The target is a type II toxin-antitoxin system PemK/MazF family toxin from Deinococcus.

Target sequence: MTRGKAYPRGAVVLVDLDPSTGSEQGRKRPCIVLSDMKTVRTSGSRPLYFIVPLTTANKLTGPLAPQLKARPGGLPADSTALIMHARAIDPARIVRQWGTVDAQDVATLQAALRVLAEG

Starting nanobody sequence, numbered sequentially rather than by an antibody scheme: DVQLVESGGGVVQPGGSLRLSCVASGYTLDIFLMGWYRQAPGKEREKVAHIDFGGDTHYADSAKGRFTISRDESKNTVYLQMNSLRPEDTAAYYCRALEARNYKAYWGQGTLVTVSS

Computed backbone of the complex, before any changes:
């Protein structure tokens, strides 16, 4: 049963991040959804999705910049996840879904978020 | 489907500059990245640079410091500014677009760059 468009954990989605402020990521950018569908469905009248933006730039490294490989049906190109830019968004910002990453990629991103939160 | 048309190639002396253009047309909304490859006679095609949907860039080592990729979204056009050209930059230069959903690459027909005295 569908409650409008739903984006499960691991979905690769194009997100409109404008307007943005300061050092926030802007423009339309691919992101990976990390919130699970239970959390989204129980968030009341304004559900939010938690996402991590991606880049294909070749100069970012470190524990808060995990590297993710391209796969058919998932990421179309090798990408770096921008953990420092992870944020909640209104689903209206989601333009479309392009794919889904596997459980290992989700686990990698979750581990990087723990590093960010725990230091 | 996506069509890519390159222009801007030509003959230039060492140390010179050229600006290549690639105009994308058709269904461009699902293009994940666009970029440039080149193929010199007798060599394999190699990546030069790409610019992704978010505007971030990636360069091969051979291009760093001399070449700049950029995009004009209003014209669906990607540029390669090539400075300090050398004879070893002589190649056919191809525009490539990578579609996000189908993992499908589209290629232009190429534009020839010749660097010779």
């Amino acid at each position: 049963m569908t409650r409008g468009k739903a984006y499960p954990r691991g979905a690769v989605v194009l997100v409109d991040l404008d307007p943005s402020t300061g050092s926030e990521q802007g423009r339309k950018r691919p992101c990976i959804v990390l919130s699970d569908m239970k959390t989204v469905r129980t968030s009341g009248s304004r559900p939010l999705y938690f996402i991590v933006p991606l880049t294909t730039a070749n100069k970012l490294t470190g524990p808060l910049a995990p590297q993710l490989k391209a796969r058919p049906g998932g990421l179309p190109a090798d990408s770096t996840a921008l953990i420092m830019h992870a944020r909640a968004i209104d689903p209206a910002r989601i333009v479309r879904q392009w794919g889904t990453v596997d459980a290992q990629d989700v686990a990698t991103l979750q581990a990087a978020l723990r590093v960010l939160a725990e230091g | 489907d996506v069509q890519l048309v390159e222009s801007g190639g030509g003959v230039v002396q060492p140390g010179g500059s050229l600006r290549l253009s690639c105009v994308a047309s058709g269904y461009t909304l699902d293009i994940f990245l666009m970029g440039w490859y080149r193929q010199a006679p007798g060599k394999e095609r190699e990546k030069v640079a790409h610019i992704d949907f978010g505007g971030d860039t990636h360069y091969a080592d051979s291009a760093k410091g001399r070449f700049t990729i950029s995009r004009d979204e209003s014209k669906n056009t990607v540029y390669l500014q090539m400075n300090s050209l050398r004879p070893e930059d002589t190649a056919a230069y191809y525009c490539r677009a990578l579609e996000a959903r189908n993992y499908k690459a589209y290629w232009g027909q190429g534009t020839l760059v010749t660097v010779s005295s």

All structures and changes in binding described here are computed predictions, not laboratory measurements.

## Design 1: position 54

Does changing binder glycine 54 to tryptophan outperform the starting nanobody, our first working design? No, it is predicted to do far worse. Gly54, in CDR2, only grazes target Arg27, Lys28 and Arg29. With tryptophan, the binder cannot be placed reliably, perhaps because the bulky rings do not fit there.

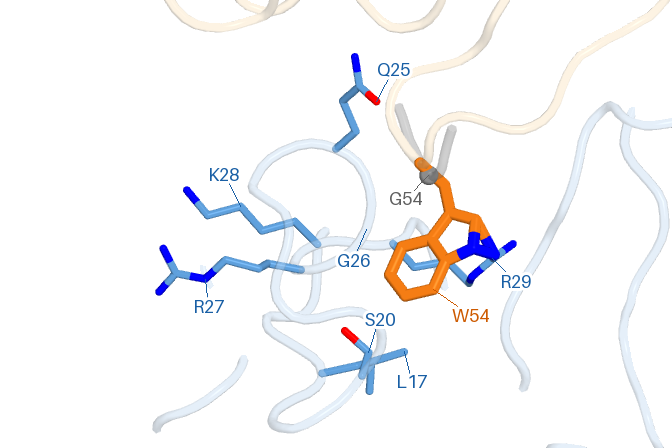
Glycine 54 to tryptophan near target Arg27, Lys28 and Arg29, with the old side chain gray, the new one orange and target residues blue. Each close-up shows one of several predicted models, with close polar atoms joined by dashes; the text goes by what most predictions agree on, which may be fewer bonds.

## Design 2: positions 54 and 98

Do glycine 54 to tyrosine and leucine 98 to isoleucine leave the binder's affinity intact? No, predicted affinity drops sharply. Binder Leu98, in CDR3, normally rests against target Pro76, but now no dependable complex emerges. Another ring at 54 is suspect, though either replacement could be responsible.

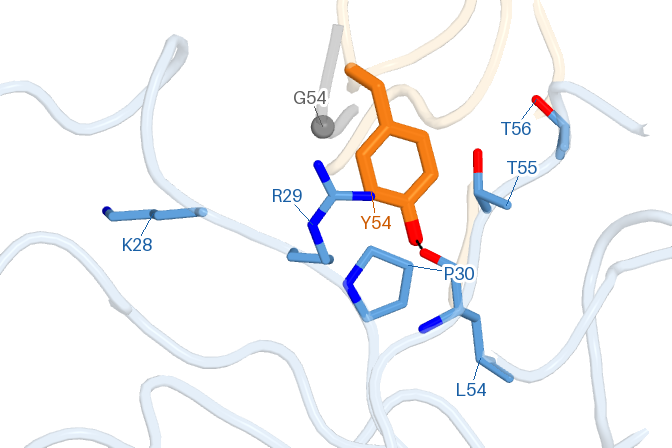
Glycine 54 to tyrosine beside target Lys28, Arg29 and Pro30.

## Design 3: position 27

Does tyrosine 27 to glycine make the nanobody a better binder? No, the two are predicted to be about on par, so the working design stays. Neither residue at this CDR1 position holds a steady target contact. Binder Tyr103 gains packing against target Leu75, without evident benefit.

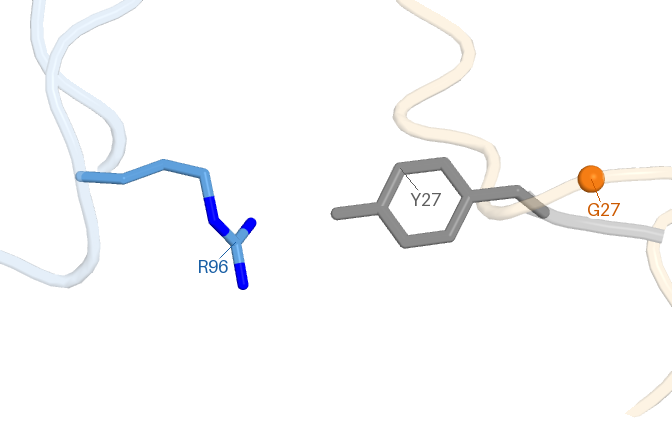
Tyrosine 27 to glycine, shown with target Arg96.

## Design 4: position 52

How does changing binder aspartate 52 to tyrosine rank against the working design? Far below it in predicted binding. Asp52, in CDR2, lies against target Thr56 and hydrogen bonds to both its side chain and backbone. Tyrosine leaves the binder's placement uncertain, probably because a long aromatic group cannot reproduce that close polar fit.

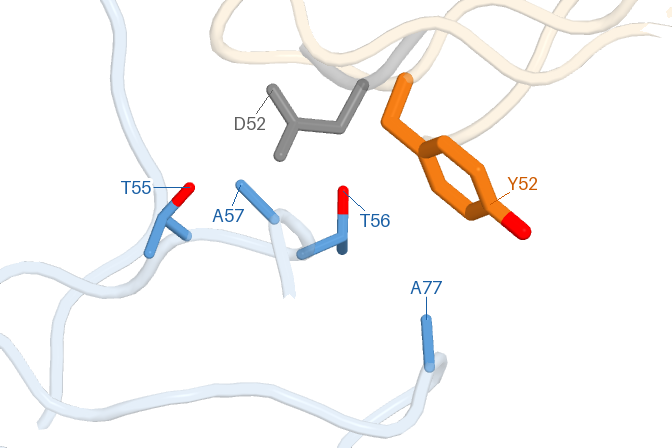
Aspartate 52 to tyrosine beside target Thr55, Thr56 and Ala57.

## Design 5: positions 50 and 58

Which way does affinity move with binder histidine 50 to asparagine and histidine 58 to glycine? Steeply downward, in the prediction. In CDR2, His50 touches and hydrogen bonds to target Thr56, while His58 leans on target Asn58. Without these rings no convincing complex forms, though their separate contributions are unknown.

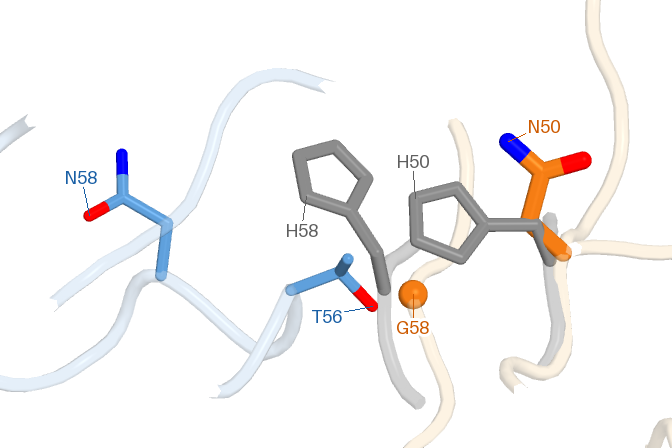
Histidine 50 to asparagine and histidine 58 to glycine, with target Thr56 and Asn58.

## Design 6: positions 52 and 54

Is it fair to say that a binder with aspartate 52 to histidine and glycine 54 to tyrosine beats the working design? No, it is predicted to fall far short, with no reliable placement. Losing the aspartate that bonds to target Thr56 and adding bulk near target Arg29 may both contribute.

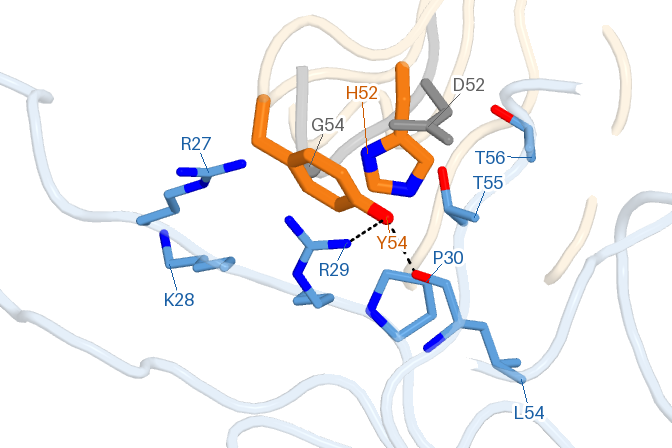
Aspartate 52 to histidine and glycine 54 to tyrosine, with target Arg29 and Thr56.

## Design 7: position 33

Does the binder keep its affinity with leucine 33 to isoleucine? No, predicted affinity drops. Leu33, in CDR1, brushes target Ala77, whereas isoleucine settles against target Thr56. Binder His50 loses its packing on that threonine, and binder Arg101 its packing on target Trp98. Branching nearer the backbone may disturb the surrounding fit.

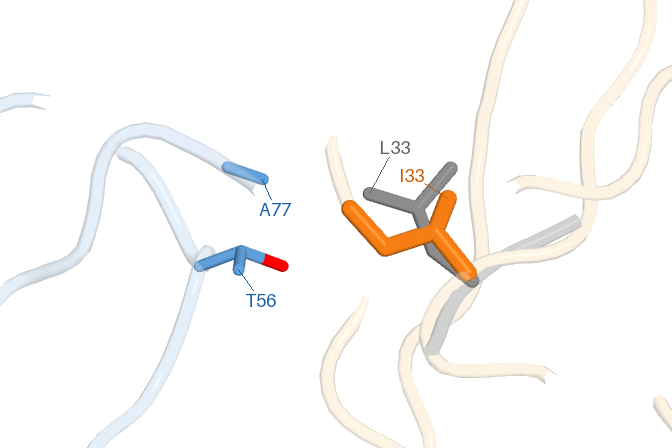
Leucine 33 to isoleucine near target Thr56 and Ala77.

## Design 8: position 50

Is the nanobody a better binder with histidine 50 to lysine? No, it is predicted to be much poorer. His50's hydrogen bond and packing with target Thr56 dwindle to a glancing touch, suggesting that a flexible, charged chain substitutes poorly for the ring. Binder Asp30 also loses its hydrogen bond to target Trp98, and binder His58 its packing on target Asn58.

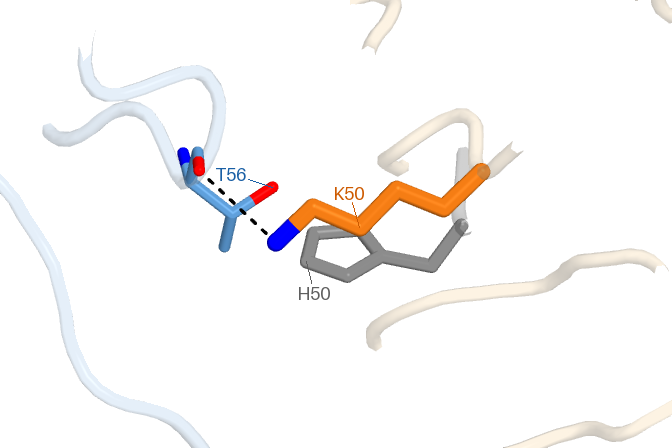
Histidine 50 to lysine beside target Thr56.

## Design 9: position 99

Where does changing binder glutamate 99 to proline rank against the working design? Above it in predicted binding, so Pro99 is carried forward. Both residues only skim target Pro76, so direct contact does not explain the gain. Proline restricts the backbone and may steady CDR3; binder Arg101 also no longer sits close to the like-charged target Arg96.

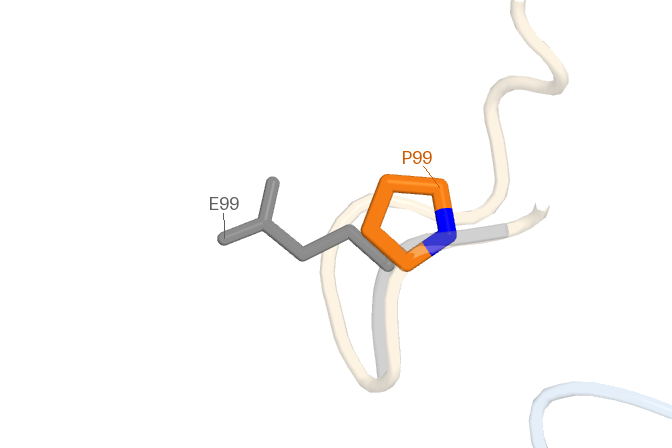
Glutamate 99 to proline, with no target residue near enough to draw.

## Design 10: positions 32 and 103

In which direction do binder phenylalanine 32 to tyrosine and tyrosine 103 to glycine shift affinity? Upward, by prediction, and both join the working design. In CDR1, Tyr32 keeps phenylalanine's packing against target Pro30, Thr56, Pro76, Ala77 and Trp98, and adds a hydrogen bond to target Ser79.

In CDR3, Gly103 gives up packing against target Arg71, Pro72, Leu75 and Pro76, and a hydrogen bond to the backbone of target Gly74. The new hydroxyl at 32 is a plausible source of the gain, but neither replacement is tested alone.

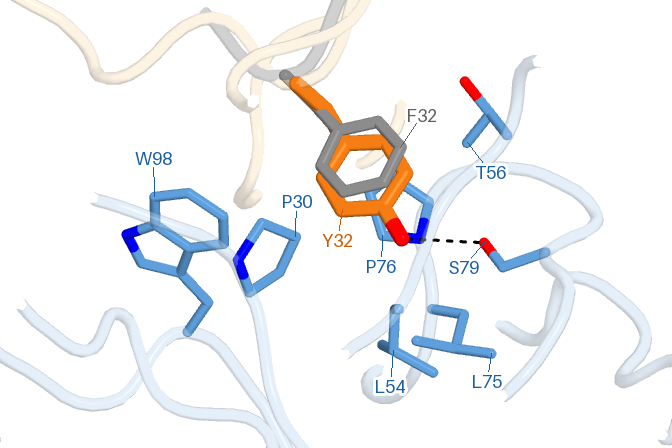
Phenylalanine 32 to tyrosine among target Pro30, Thr56, Pro76, Ser79 and Trp98.

## Design 11: positions 56 and 100

Does a binder with aspartate 56 to glutamine and alanine 100 to serine outperform the working design? No, it is predicted to do far worse. Asp56, in CDR2, forms a salt bridge with target Arg29 and a hydrogen bond with target Thr55; Ala100, in CDR3, touches target Trp98. The new binder has no dependable placement, which could reflect lost charge, added polarity at 100, or both.

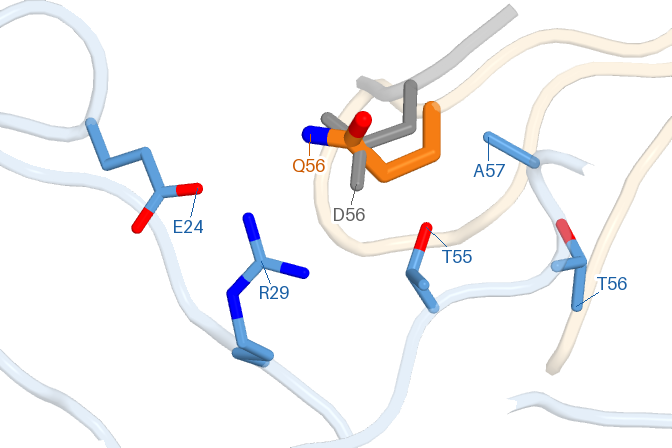
Aspartate 56 to glutamine near target Arg29, Thr55 and Ala57.

## Design 12: positions 52 and 57

Does the binder's affinity survive aspartate 52 to tyrosine with threonine 57 to isoleucine? No, predicted affinity falls steeply. Tyr52 still touches target Thr56 but lacks aspartate's hydrogen bonds, and Ile57 loses a faint contact with target Ala57. Binder Tyr32 and His50 lose their hydrogen bonds too, and new contacts from binder Asp56 and His58 to target Thr56 apparently cannot compensate.

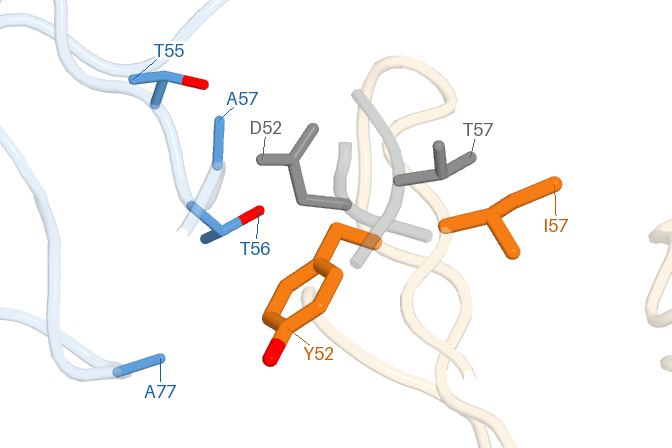
Aspartate 52 to tyrosine and threonine 57 to isoleucine, with target Thr56 and Ala57.

## Design 13: position 32

Would tyrosine 32 to leucine make the nanobody a better binder? No, a poorer one is predicted. Leucine still meets target Pro76, Ala77 and Trp98, but loses target Pro30, Thr56 and the hydrogen bond to Ser79. Binder His50, Leu98 and Arg101 also lose packing. An aromatic ring seems better able to span this site.

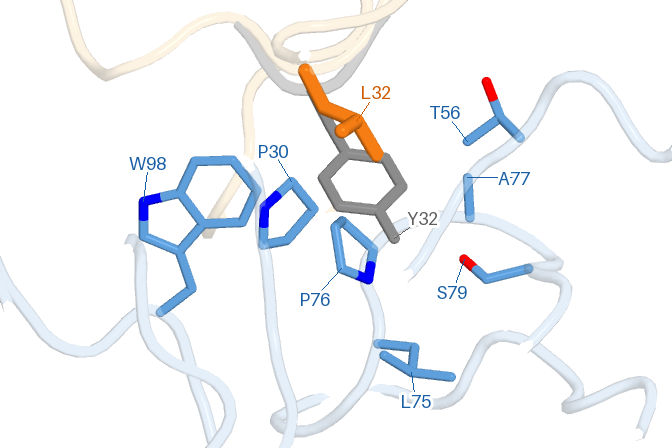
Tyrosine 32 to leucine among target Pro30, Thr56, Pro76, Ser79 and Trp98.

## Design 14: position 98

How should changing binder leucine 98 to serine be ranked? Far below the working design in predicted binding. Leu98 covers target Pro76 and Ala77, while small, polar serine makes no lasting contact. Binder Leu33 now meets target Ala77, but that apparently cannot replace the lost hydrophobic cover.

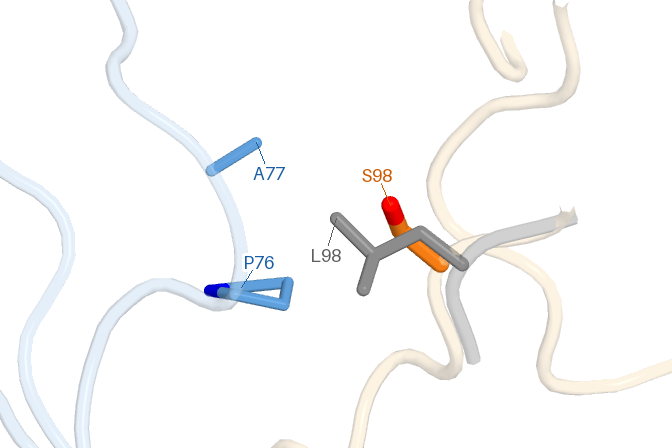
Leucine 98 to serine near target Pro76 and Ala77.

## Design 15: position 56

Which way does changing binder aspartate 56 to glutamate move affinity? Sharply downward, according to the prediction. Glutamate keeps the salt bridge to target Arg29, the hydrogen bond to target Thr55 and the packing against target Ala57, so the contacts do not explain the loss. Its extra length might strain the arrangement.

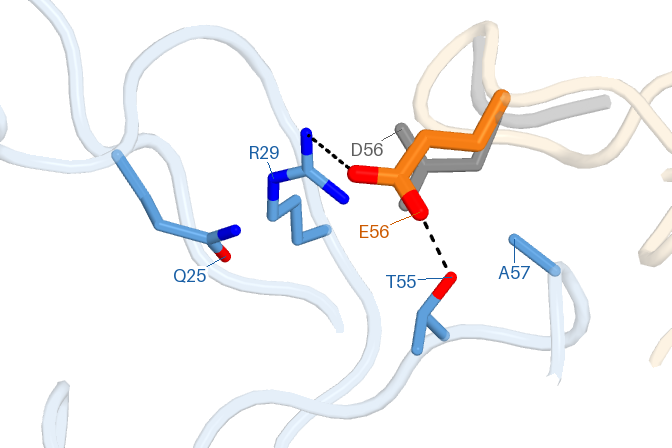
Aspartate 56 to glutamate beside target Arg29, Thr55 and Ala57.

## Design 16: position 30

Can we say that changing binder aspartate 30 to serine improves on the working design? No, it is predicted to underperform. Asp30, in CDR1, lies against target Arg96 and Trp98, with a salt bridge to the first and a hydrogen bond to the second. Neutral serine scarcely reaches that tryptophan. New hydrogen bonds to it from binder Leu29 and Arg101 seem insufficient recompense.

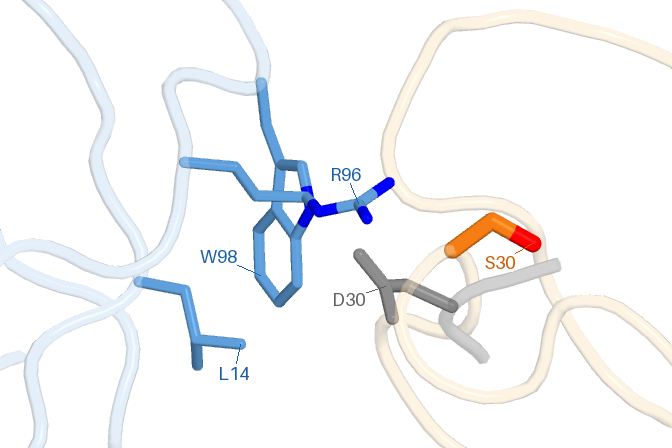
Aspartate 30 to serine near target Arg96 and Trp98.

## Design 17: position 54

Does glycine 54 to proline leave the binder's affinity unchanged? No, predicted affinity rises, and Pro54 enters the working design. Where glycine only grazed the surface, proline nestles against target Arg29 and Pro30, and its backbone hydrogen bonds to target Arg27. Binder His58 also gains packing against target Asn58. The compact ring probably fills the space while stiffening CDR2.

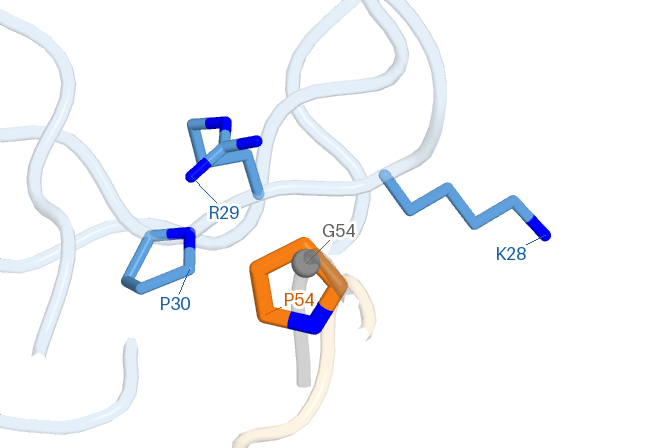
Glycine 54 to proline beside target Lys28, Arg29 and Pro30.

## Design 18: position 54

Is the nanobody with proline 54 to tyrosine the better binder? No, it is predicted to be much poorer. Tyrosine lies against target Arg27 and Arg29 but loses the backbone hydrogen bond and the contact with target Pro30. Although binder His50 gains a hydrogen bond to the backbone of target Thr56, a large aromatic group again appears ill suited.

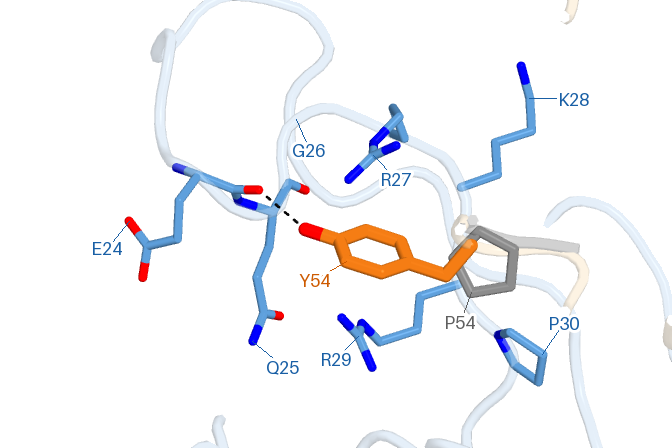
Proline 54 to tyrosine near target Arg27, Arg29 and Pro30.

## Design 19: positions 54 and 98

Where does a binder with proline 54 to threonine and leucine 98 to valine rank? Far below the working design in predicted binding. Thr54 retains only target Arg29, the shorter Val98 retains only target Pro76, and binder Arg101 stops packing against target Trp98. Both sites lose contact, so neither replacement can be singled out.

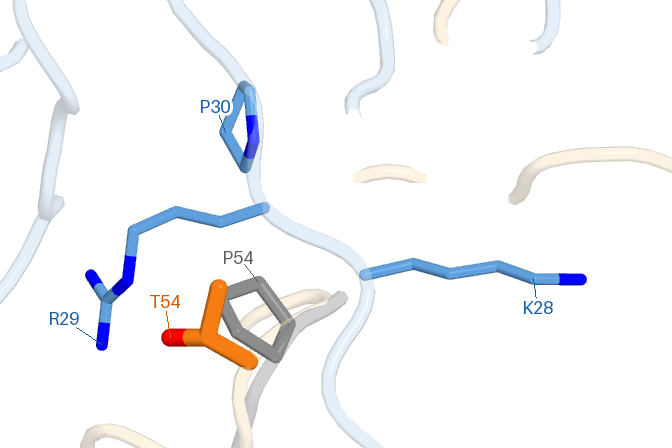
Proline 54 to threonine beside target Lys28, Arg29 and Pro30.

## The resulting nanobody

The best design overall is design 17, which is predicted to bind far better than the start. It carries phenylalanine 32 to tyrosine, glycine 54 to proline, glutamate 99 to proline and tyrosine 103 to glycine.

Final sequence: DVQLVESGGGVVQPGGSLRLSCVASGYTLDIYLMGWYRQAPGKEREKVAHIDFPGDTHYADSAKGRFTISRDESKNTVYLQMNSLRPEDTAAYYCRALPARNGKAYWGQGTLVTVSS

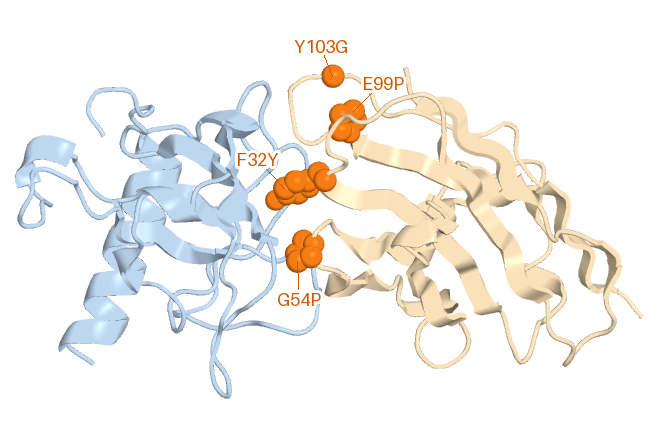
The whole final complex, with the target pale blue, the binder pale orange and side chains that differ from the start as orange spheres.

## What this target wants

In the binder's CDR2, the predictions favor closely fitted polar groups: His50 and Asp52 bonding to target Thr56, and Asp56 pairing with target Arg29 and Thr55. Compact Pro54 suits target Arg29 and Pro30. Beside it, binder Phe53 rests on target Leu14, Lys28 and Trp98, though no replacement tests its importance.

In CDR1, they favor acidic Asp30 facing target Arg96 and Trp98, and an aromatic ring at 32, where tyrosine also reaches target Ser79. In CDR3, they favor hydrophobic Leu98 over target Pro76 and Ala77, followed by Pro99. That proline may act through loop shape; relief of charge repulsion is uncertain, since binder Arg101 is near target Arg96 again in the final complex. A large side chain at binder position 103 appears dispensable, at least alongside Tyr32.

In the binder, the predictions argue against bulky aromatics at 52 or 54, lysine at 50, serine at 30 or 98, and leucine at 32. Even conservative replacements, such as isoleucine at 33 or glutamate at 56, lower predicted binding, so match the length and shape of each side chain as well as its chemistry.